# Reading side-chain changes in a minibinder against a Bacillota sporulation protein

The target is a sporulation protein from Bacillota, or possibly one domain of it: MARKLSPAERASEIFELPLESFAGVPKLTVTGRSYAVVEHHKGLSLYTKERIEVEGSRVRLCISGTDLSLAAMDREVLILRGEILSAEFE

The starting design is a 90-residue minibinder: SEEDEELAKEALYLFKYIEKNAKKELEKASRELSVLLQNLAFMVMRRAPEEAFEKTYKKIKEKIKEFDEEIRKKVKKFVKKLKKVYKKRQ

Here is the predicted structure of the unmutated complex.
């Protein structure tokens, strides 16, 4: 994605990036400082009051704060609440 | 699917039940158990390899020994349901 690709490489990249792969890239939506919605998750890998880590296909989303908890979850969405201080993608 | 959505809702209800009813000193253990339960549920939904499912299933069976009988019973019932659904989908 980042570098300039030849026509053959670009065609191969398109064929190798199916919709479900793109759907697995985490999307974070923060409302105020106390609510976050994470979409396209691959589940939690760490769940503490100070830090929640959410797996994605190619990246991990790391949320730091205080009094963090899950408010809701399903296959596609995680809803987090608490005092959100920072979010990092690793 | 509607079945996957129901499983996710059951998992969340169980997480909240454990968080509310476990002894205060088990707060970290309760969150660790929630990660394991979420992982197992998503393994059912994503049809993970049987080795991965069984490994997580065993970890849950060991982890719940730290909790009182009521919590253990509720967790056992849920993971037994997950195993039944998992086997059905294989």
């Amino acid at each position: 994605m980042a570098r300039k690709l030849s026509p053959a490489e670009r065609a191969s990249e398109i064929f190798e990036l199916p919709l479900e792969s793109f759907a697995g890239v985490p999307k974070l939506t923060v409302t105020g400082r106390s609510y976050a919605v994470v979409e396209h998750h691959k589940g939690l890998s760490l769940y503490t009051k100070e830090r929640i880590e959410v797996e994605g296909s190619r990246v991990r989303l790391c949320i730091s704060g205080t009094d963090l908890s899950l408010a809701a979850m399903d296959r596609e969405v995680l809803i987090l609440r608490g005092e959100i201080l920072s979010a990092e993608f690793e | 699917s509607e079945e996957d959505e129901e499983l996710a809702k059951e998992a969340l209800y169980l997480f909240k039940y454990i968080e509310k009813n476990a002894k205060k000193e088990l707060e970290k253990a309760s969150r660790e158990l929630s990660v394991l339960l979420q992982n197992l549920a998503f393994m059912v939904m994503r049809r993970a390899p049987e080795e991965a499912f069984e490994k997580t299933y065993k970890k849950i069976k060991e982890k719940i020994k730290e909790f009182d009988e009521e919590i253990r019973k509720k967790v056992k019932k849920f993971v037994k349901k997950l195993k039944k659904v998992y086997k059905k989908r294989q």

The site centres on two stretches of the target, H41 to K49 and S69 to L78. Their strands present Y47, L70, A72 and M73, while adjoining loops carry the charged K49, R75 and E76. The binder lays helices 1 and 2 against this surface. All structures and binding effects described here are computed rather than measured.

Each mutant is built on the best design so far, called the parent, and compared with it.

## Helix 1 along the target's strands

The first mutant combines L to V at position 12 with K to M at position 16. In the parent, L12 rests on target A72, and K16 hydrogen-bonds to the backbone of target L70. Predicted affinity worsens, and the parent stays. No reliable bound arrangement emerges. Valine has less reach and methionine cannot donate lysine's hydrogen bond, so either change could be responsible.

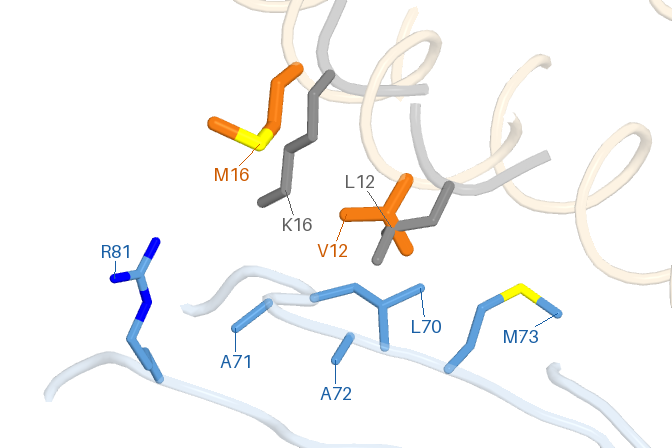
L to V at position 12 and K to M at position 16 near target L70, A71, A72 and M73, with old side chains gray, new ones orange and target residues blue. Only one of the repeated predictions is pictured each time, with dashes for its possible hydrogen bonds; only those that persist from model to model count as bonds in the text.

Next comes F to I at position 15, where the phenylalanine lies against target L70 and M73. In predicted binding, this mutant is greatly improved, and it becomes the parent. I15 only grazes target Y47, L70 and M73, but binder A11, L12 and Q38 gain contact with target M73, L70 and L78, respectively. Removing the bulky ring may let the surrounding residues settle closer.

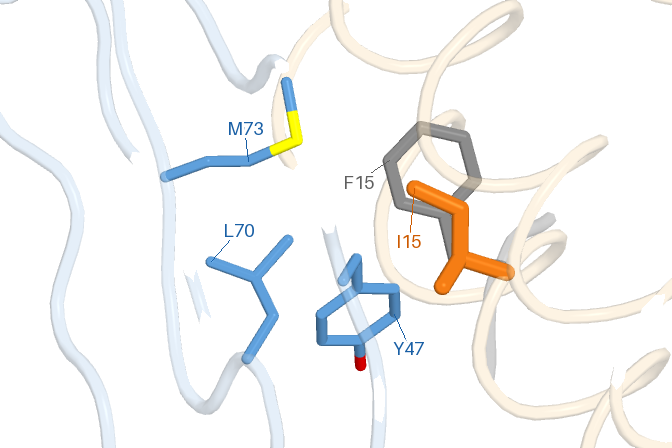
F to I at position 15, with target Y47, L70 and M73.

## Position 31 and the contacts around target M73

R to V at position 31 replaces an arginine that lies along target Y47, T48 and K49 and hydrogen-bonds to the backbone of target T48 and L68. Carrying valine, the binder is predicted to bind far worse than the parent. Its placement on the target is uncertain, plausibly because a short hydrocarbon cannot supply those bonds.

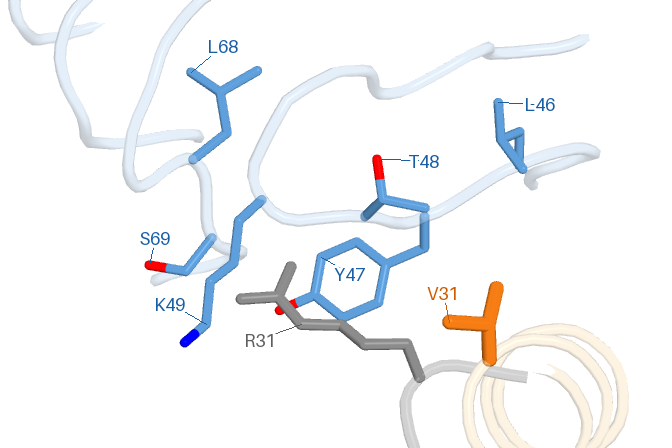
R to V at position 31, with target Y47, T48, K49 and L68.

R to Y at position 31 puts an aromatic ring in place of the same arginine. Modelled affinity sinks far below the parent's, with no dependable pose. Tyrosine can donate a hydrogen bond, but its rigid ring probably cannot follow arginine's path to the target backbone.

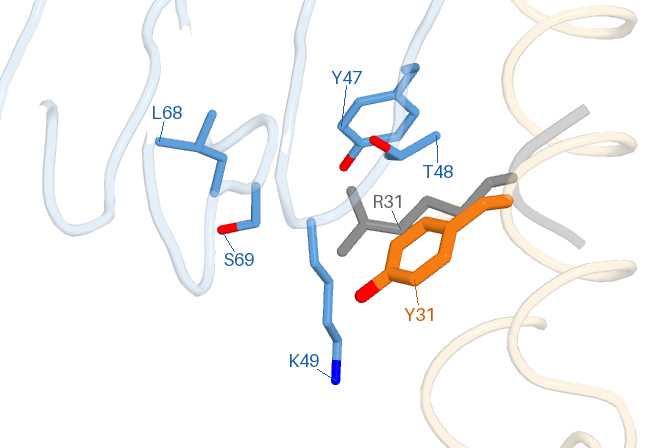
R to Y at position 31, beside target Y47, T48, K49 and L68.

A to P at position 11 alters a helix 1 residue that touches target M73. The model suggests that this leaves affinity much lower than before. Proline still touches M73, while binder L12 loses target A71 and contacts shift along helix 2. Proline lacks the amide hydrogen that a helix relies on, so distortion of helix 1 is a likely cause.

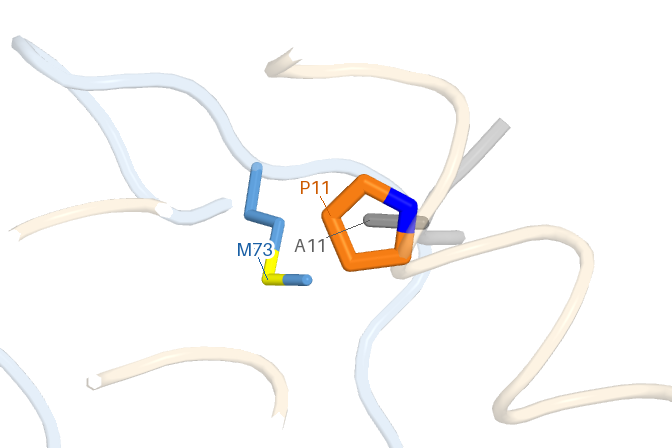
A to P at position 11, with target M73.

Another mutant pairs D to W at position 4 with R to G at position 46. Binder D4 just brushes target R75. Binder R46 lies against R75 despite their like charges, bonds to its backbone and forms a salt bridge with target E76. The prediction classes the pair as strongly affinity-reducing, and gives no clear complex. Glycine removes the arginine's side-chain contacts and may loosen helix 2, though the bulky tryptophan could also contribute.

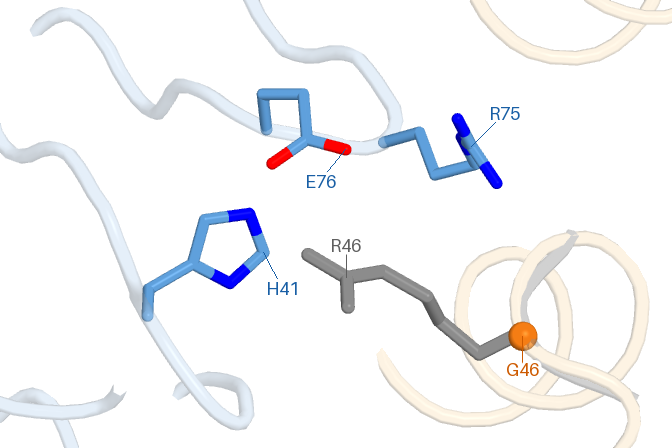
R to G at position 46, overlaid on the parent's pose, with target H41, R75 and E76.

R to L at position 31 again replaces the arginine that bonds to target T48 and L68. Predicted affinity worsens sharply, and the binder cannot be placed with confidence. Leucine suits a helix well, which points to arginine's reach and polar tip as the missing features.

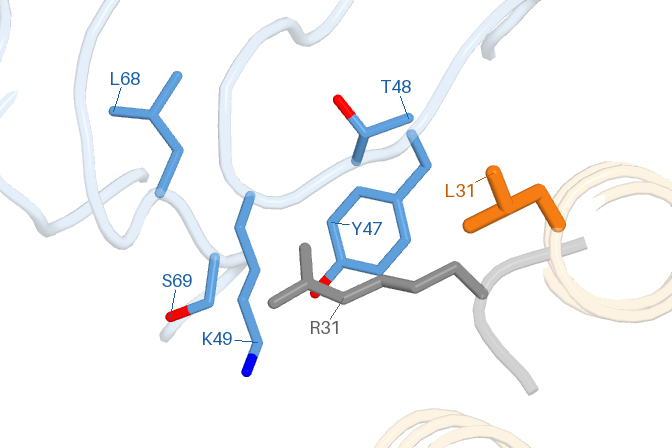
R to L at position 31, with target Y47, T48, K49 and L68.

L to Y at position 12 changes a leucine nestled against target L70, A71, A72 and M73. In computed binding, the mutant is severely impaired. There is no trustworthy pose to inspect, but tyrosine may be too large for a spot so close to the strand.

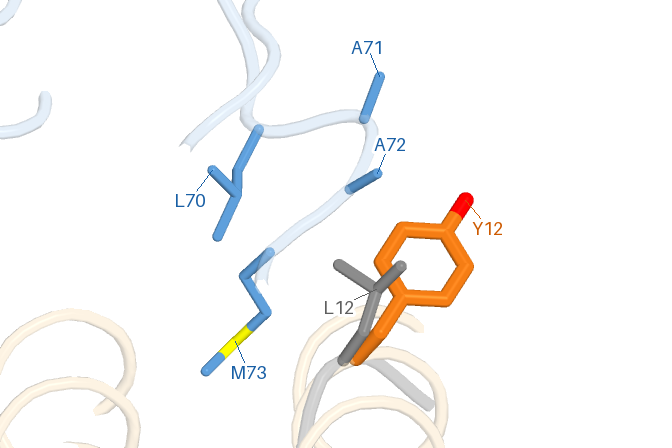
L to Y at position 12, overlaid on the parent's pose, with target L70 to M73.

A to D at position 11 comes together with R to V at position 31. The alanine touches target M73, and the arginine bonds to target T48 and L68. Carrying both changes, the binder is expected to bind far worse than the parent, and its position is unresolved. The valine is already very costly alone, so this says little about aspartate.

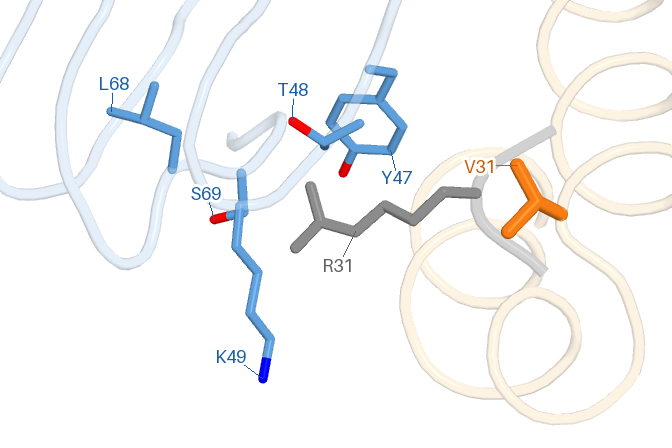
R to V at position 31, overlaid on the parent's pose, with target Y47, T48, K49 and L68.

## Around target Y47, L70 and L44

K to L at position 16 is paired with E to K at position 19. Binder K16 bonds to the backbone of target L70, while E19 touches and hydrogen-bonds to target Y47. Predicted affinity falls far below the parent's, without a well-defined complex. Leucine removes a hydrogen-bond donor, and lysine replaces an acceptor with a positive charge that target K49 might repel. Their effects cannot be separated.

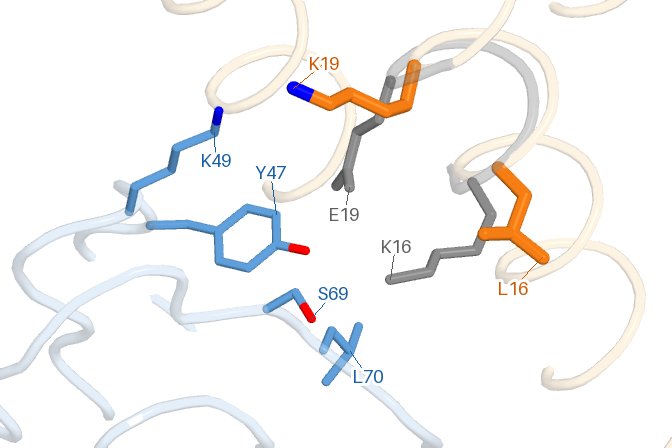
K to L at position 16 and E to K at position 19, overlaid on the parent's pose, with target Y47, K49, S69 and L70.

The next mutant has S to A at position 30 and Q to I at position 38. S30 makes no lasting target contact, whereas Q38 bonds to the backbone of target L44 and touches L44, M73 and L78. The model suggests that affinity is higher than before, and both changes join I15 in the new parent. I38 sits against target L44, L70 and M73, and binder F42 gains contact with target M73 and R75. Better nonpolar packing may outweigh the lost hydrogen bond, and alanine may steady the helix, but neither change is tested alone.

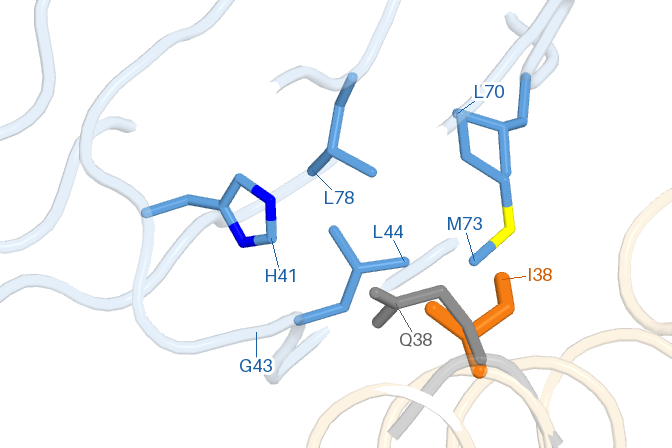
Q to I at position 38, with target L44, L70, M73 and L78.

## The target-facing sides of both helices

A to I at position 8 enlarges a residue that rests on target M73. This mutant is classed as strongly affinity-reducing in the prediction. Isoleucine reaches target M73, D74 and R75, while binder M45 loses its contact with R75. The added bulk may crowd this loop, so touching more of the target need not mean fitting it better.

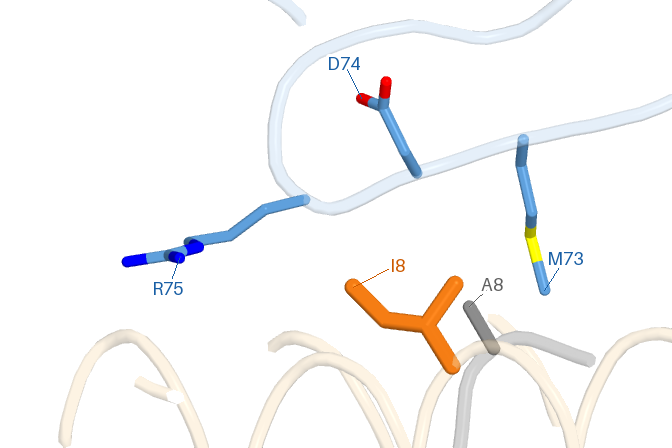
A to I at position 8, with target M73, D74 and R75.

R to I at position 31 replaces an arginine that, in this parent, touches target Y47 and still bonds to the backbone of T48 and L68. Predicted affinity worsens. Isoleucine touches target T48 but makes neither bond, which fits the explanation suggested for valine, tyrosine and leucine.

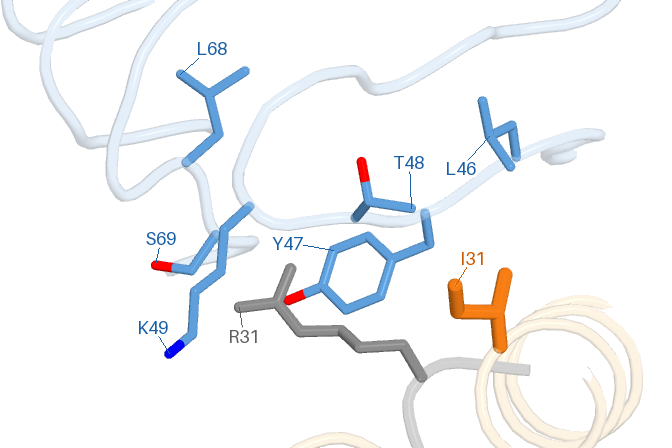
R to I at position 31, with target Y47, T48, K49 and L68.

L to A at position 12 and I to S at position 38 shorten a side chain on each helix. L12 contacts target L70 and A71, and I38 contacts target L44, L70 and M73. In modelled binding, the mutant is impaired. A12 only skims target A72, S38 retains just target M73, and binder K16 and R31 lose their bonds to target L70 and T48. Thinner nonpolar packing is a likely cause, though each change's share is unknown.

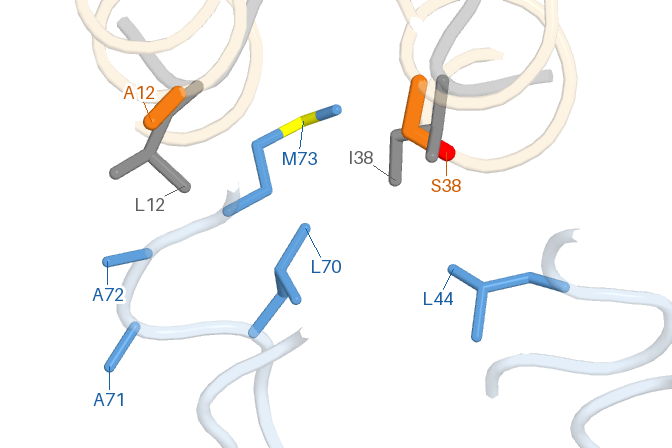
L to A at position 12 and I to S at position 38, with target L44, L70, A71, A72 and M73.

S to L at position 34 changes a serine lying against target Y47. Carrying leucine, the binder is predicted to bind better than the parent, and the change is kept. L34 also meets Y47, while binder R31 trades its packing on that residue for a bond to its backbone. Leucine probably covers the aromatic ring better than serine does, and it also favors a helix.

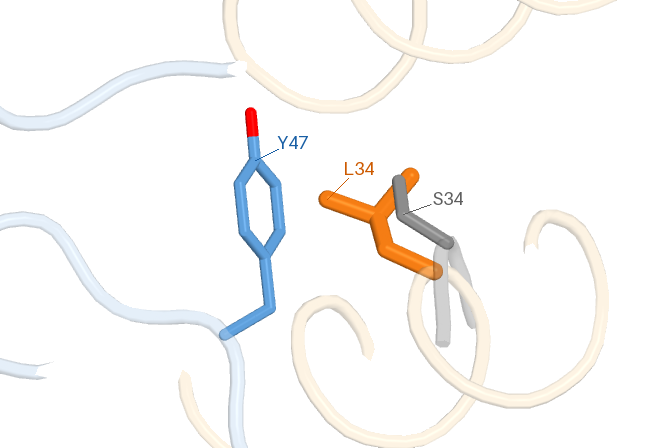
S to L at position 34, with target Y47.

A to V at position 11 alters an alanine that now makes only glancing contact with target M73. Predicted affinity stays about level with the parent's, so alanine is retained. Valine touches M73 just as lightly, and contacts elsewhere shift without a clear net effect. The position seems to tolerate a little extra bulk.

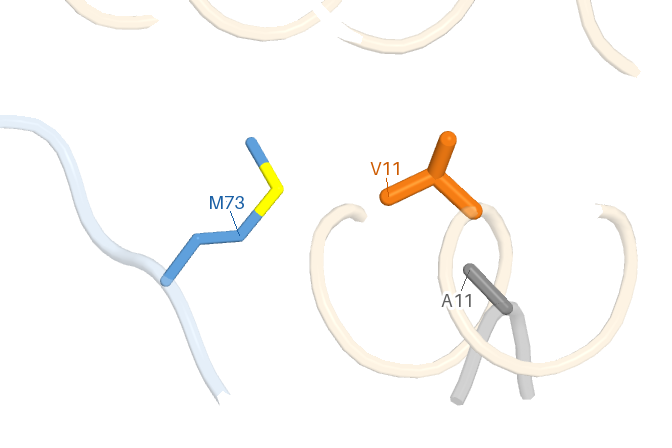
A to V at position 11, with target M73.

## The interface as a whole

The best design of the series carries F to I at position 15, S to A at position 30, S to L at position 34 and Q to I at position 38. It is predicted to bind far better than the start, with a confidently modelled interface.

Its sequence is: SEEDEELAKEALYLIKYIEKNAKKELEKAARELLVLLINLAFMVMRRAPEEAFEKTYKKIKEKIKEFDEEIRKKVKKFVKKLKKVYKKRQ

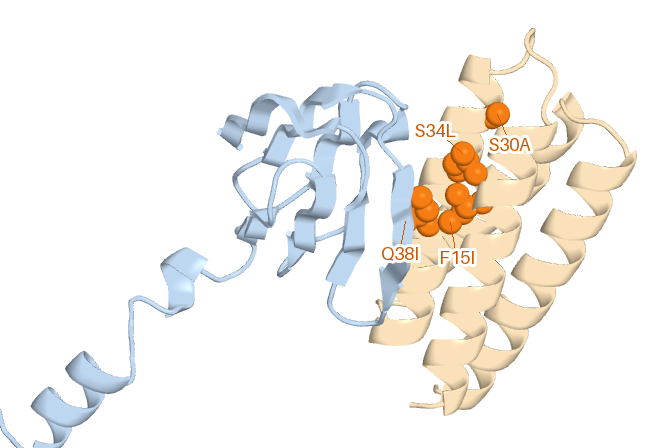
The whole final complex, with the target pale blue, the binder pale orange and side chains that differ from the start as orange spheres.

Against this target, the predictions favor medium-sized aliphatic side chains at the centre: binder L12 on target L70 to A72, L34 on target Y47, and I38 among target L44, Y47 and L70, with isoleucine preferred to phenylalanine at position 15. Binder V35, F42 and M45 extend this packing but are not varied here.

Around that centre, they favor polar side chains able to hydrogen-bond to the target. Arginine at position 31 is the clearest case, outranking every replacement tried. Binder K16, E19 and R46 also look worth keeping, though the evidence comes only from paired changes. The predictions argue against proline at position 11, against extra bulk such as isoleucine at 8 or tyrosine at 12, and against shrinking positions 12 and 38 together.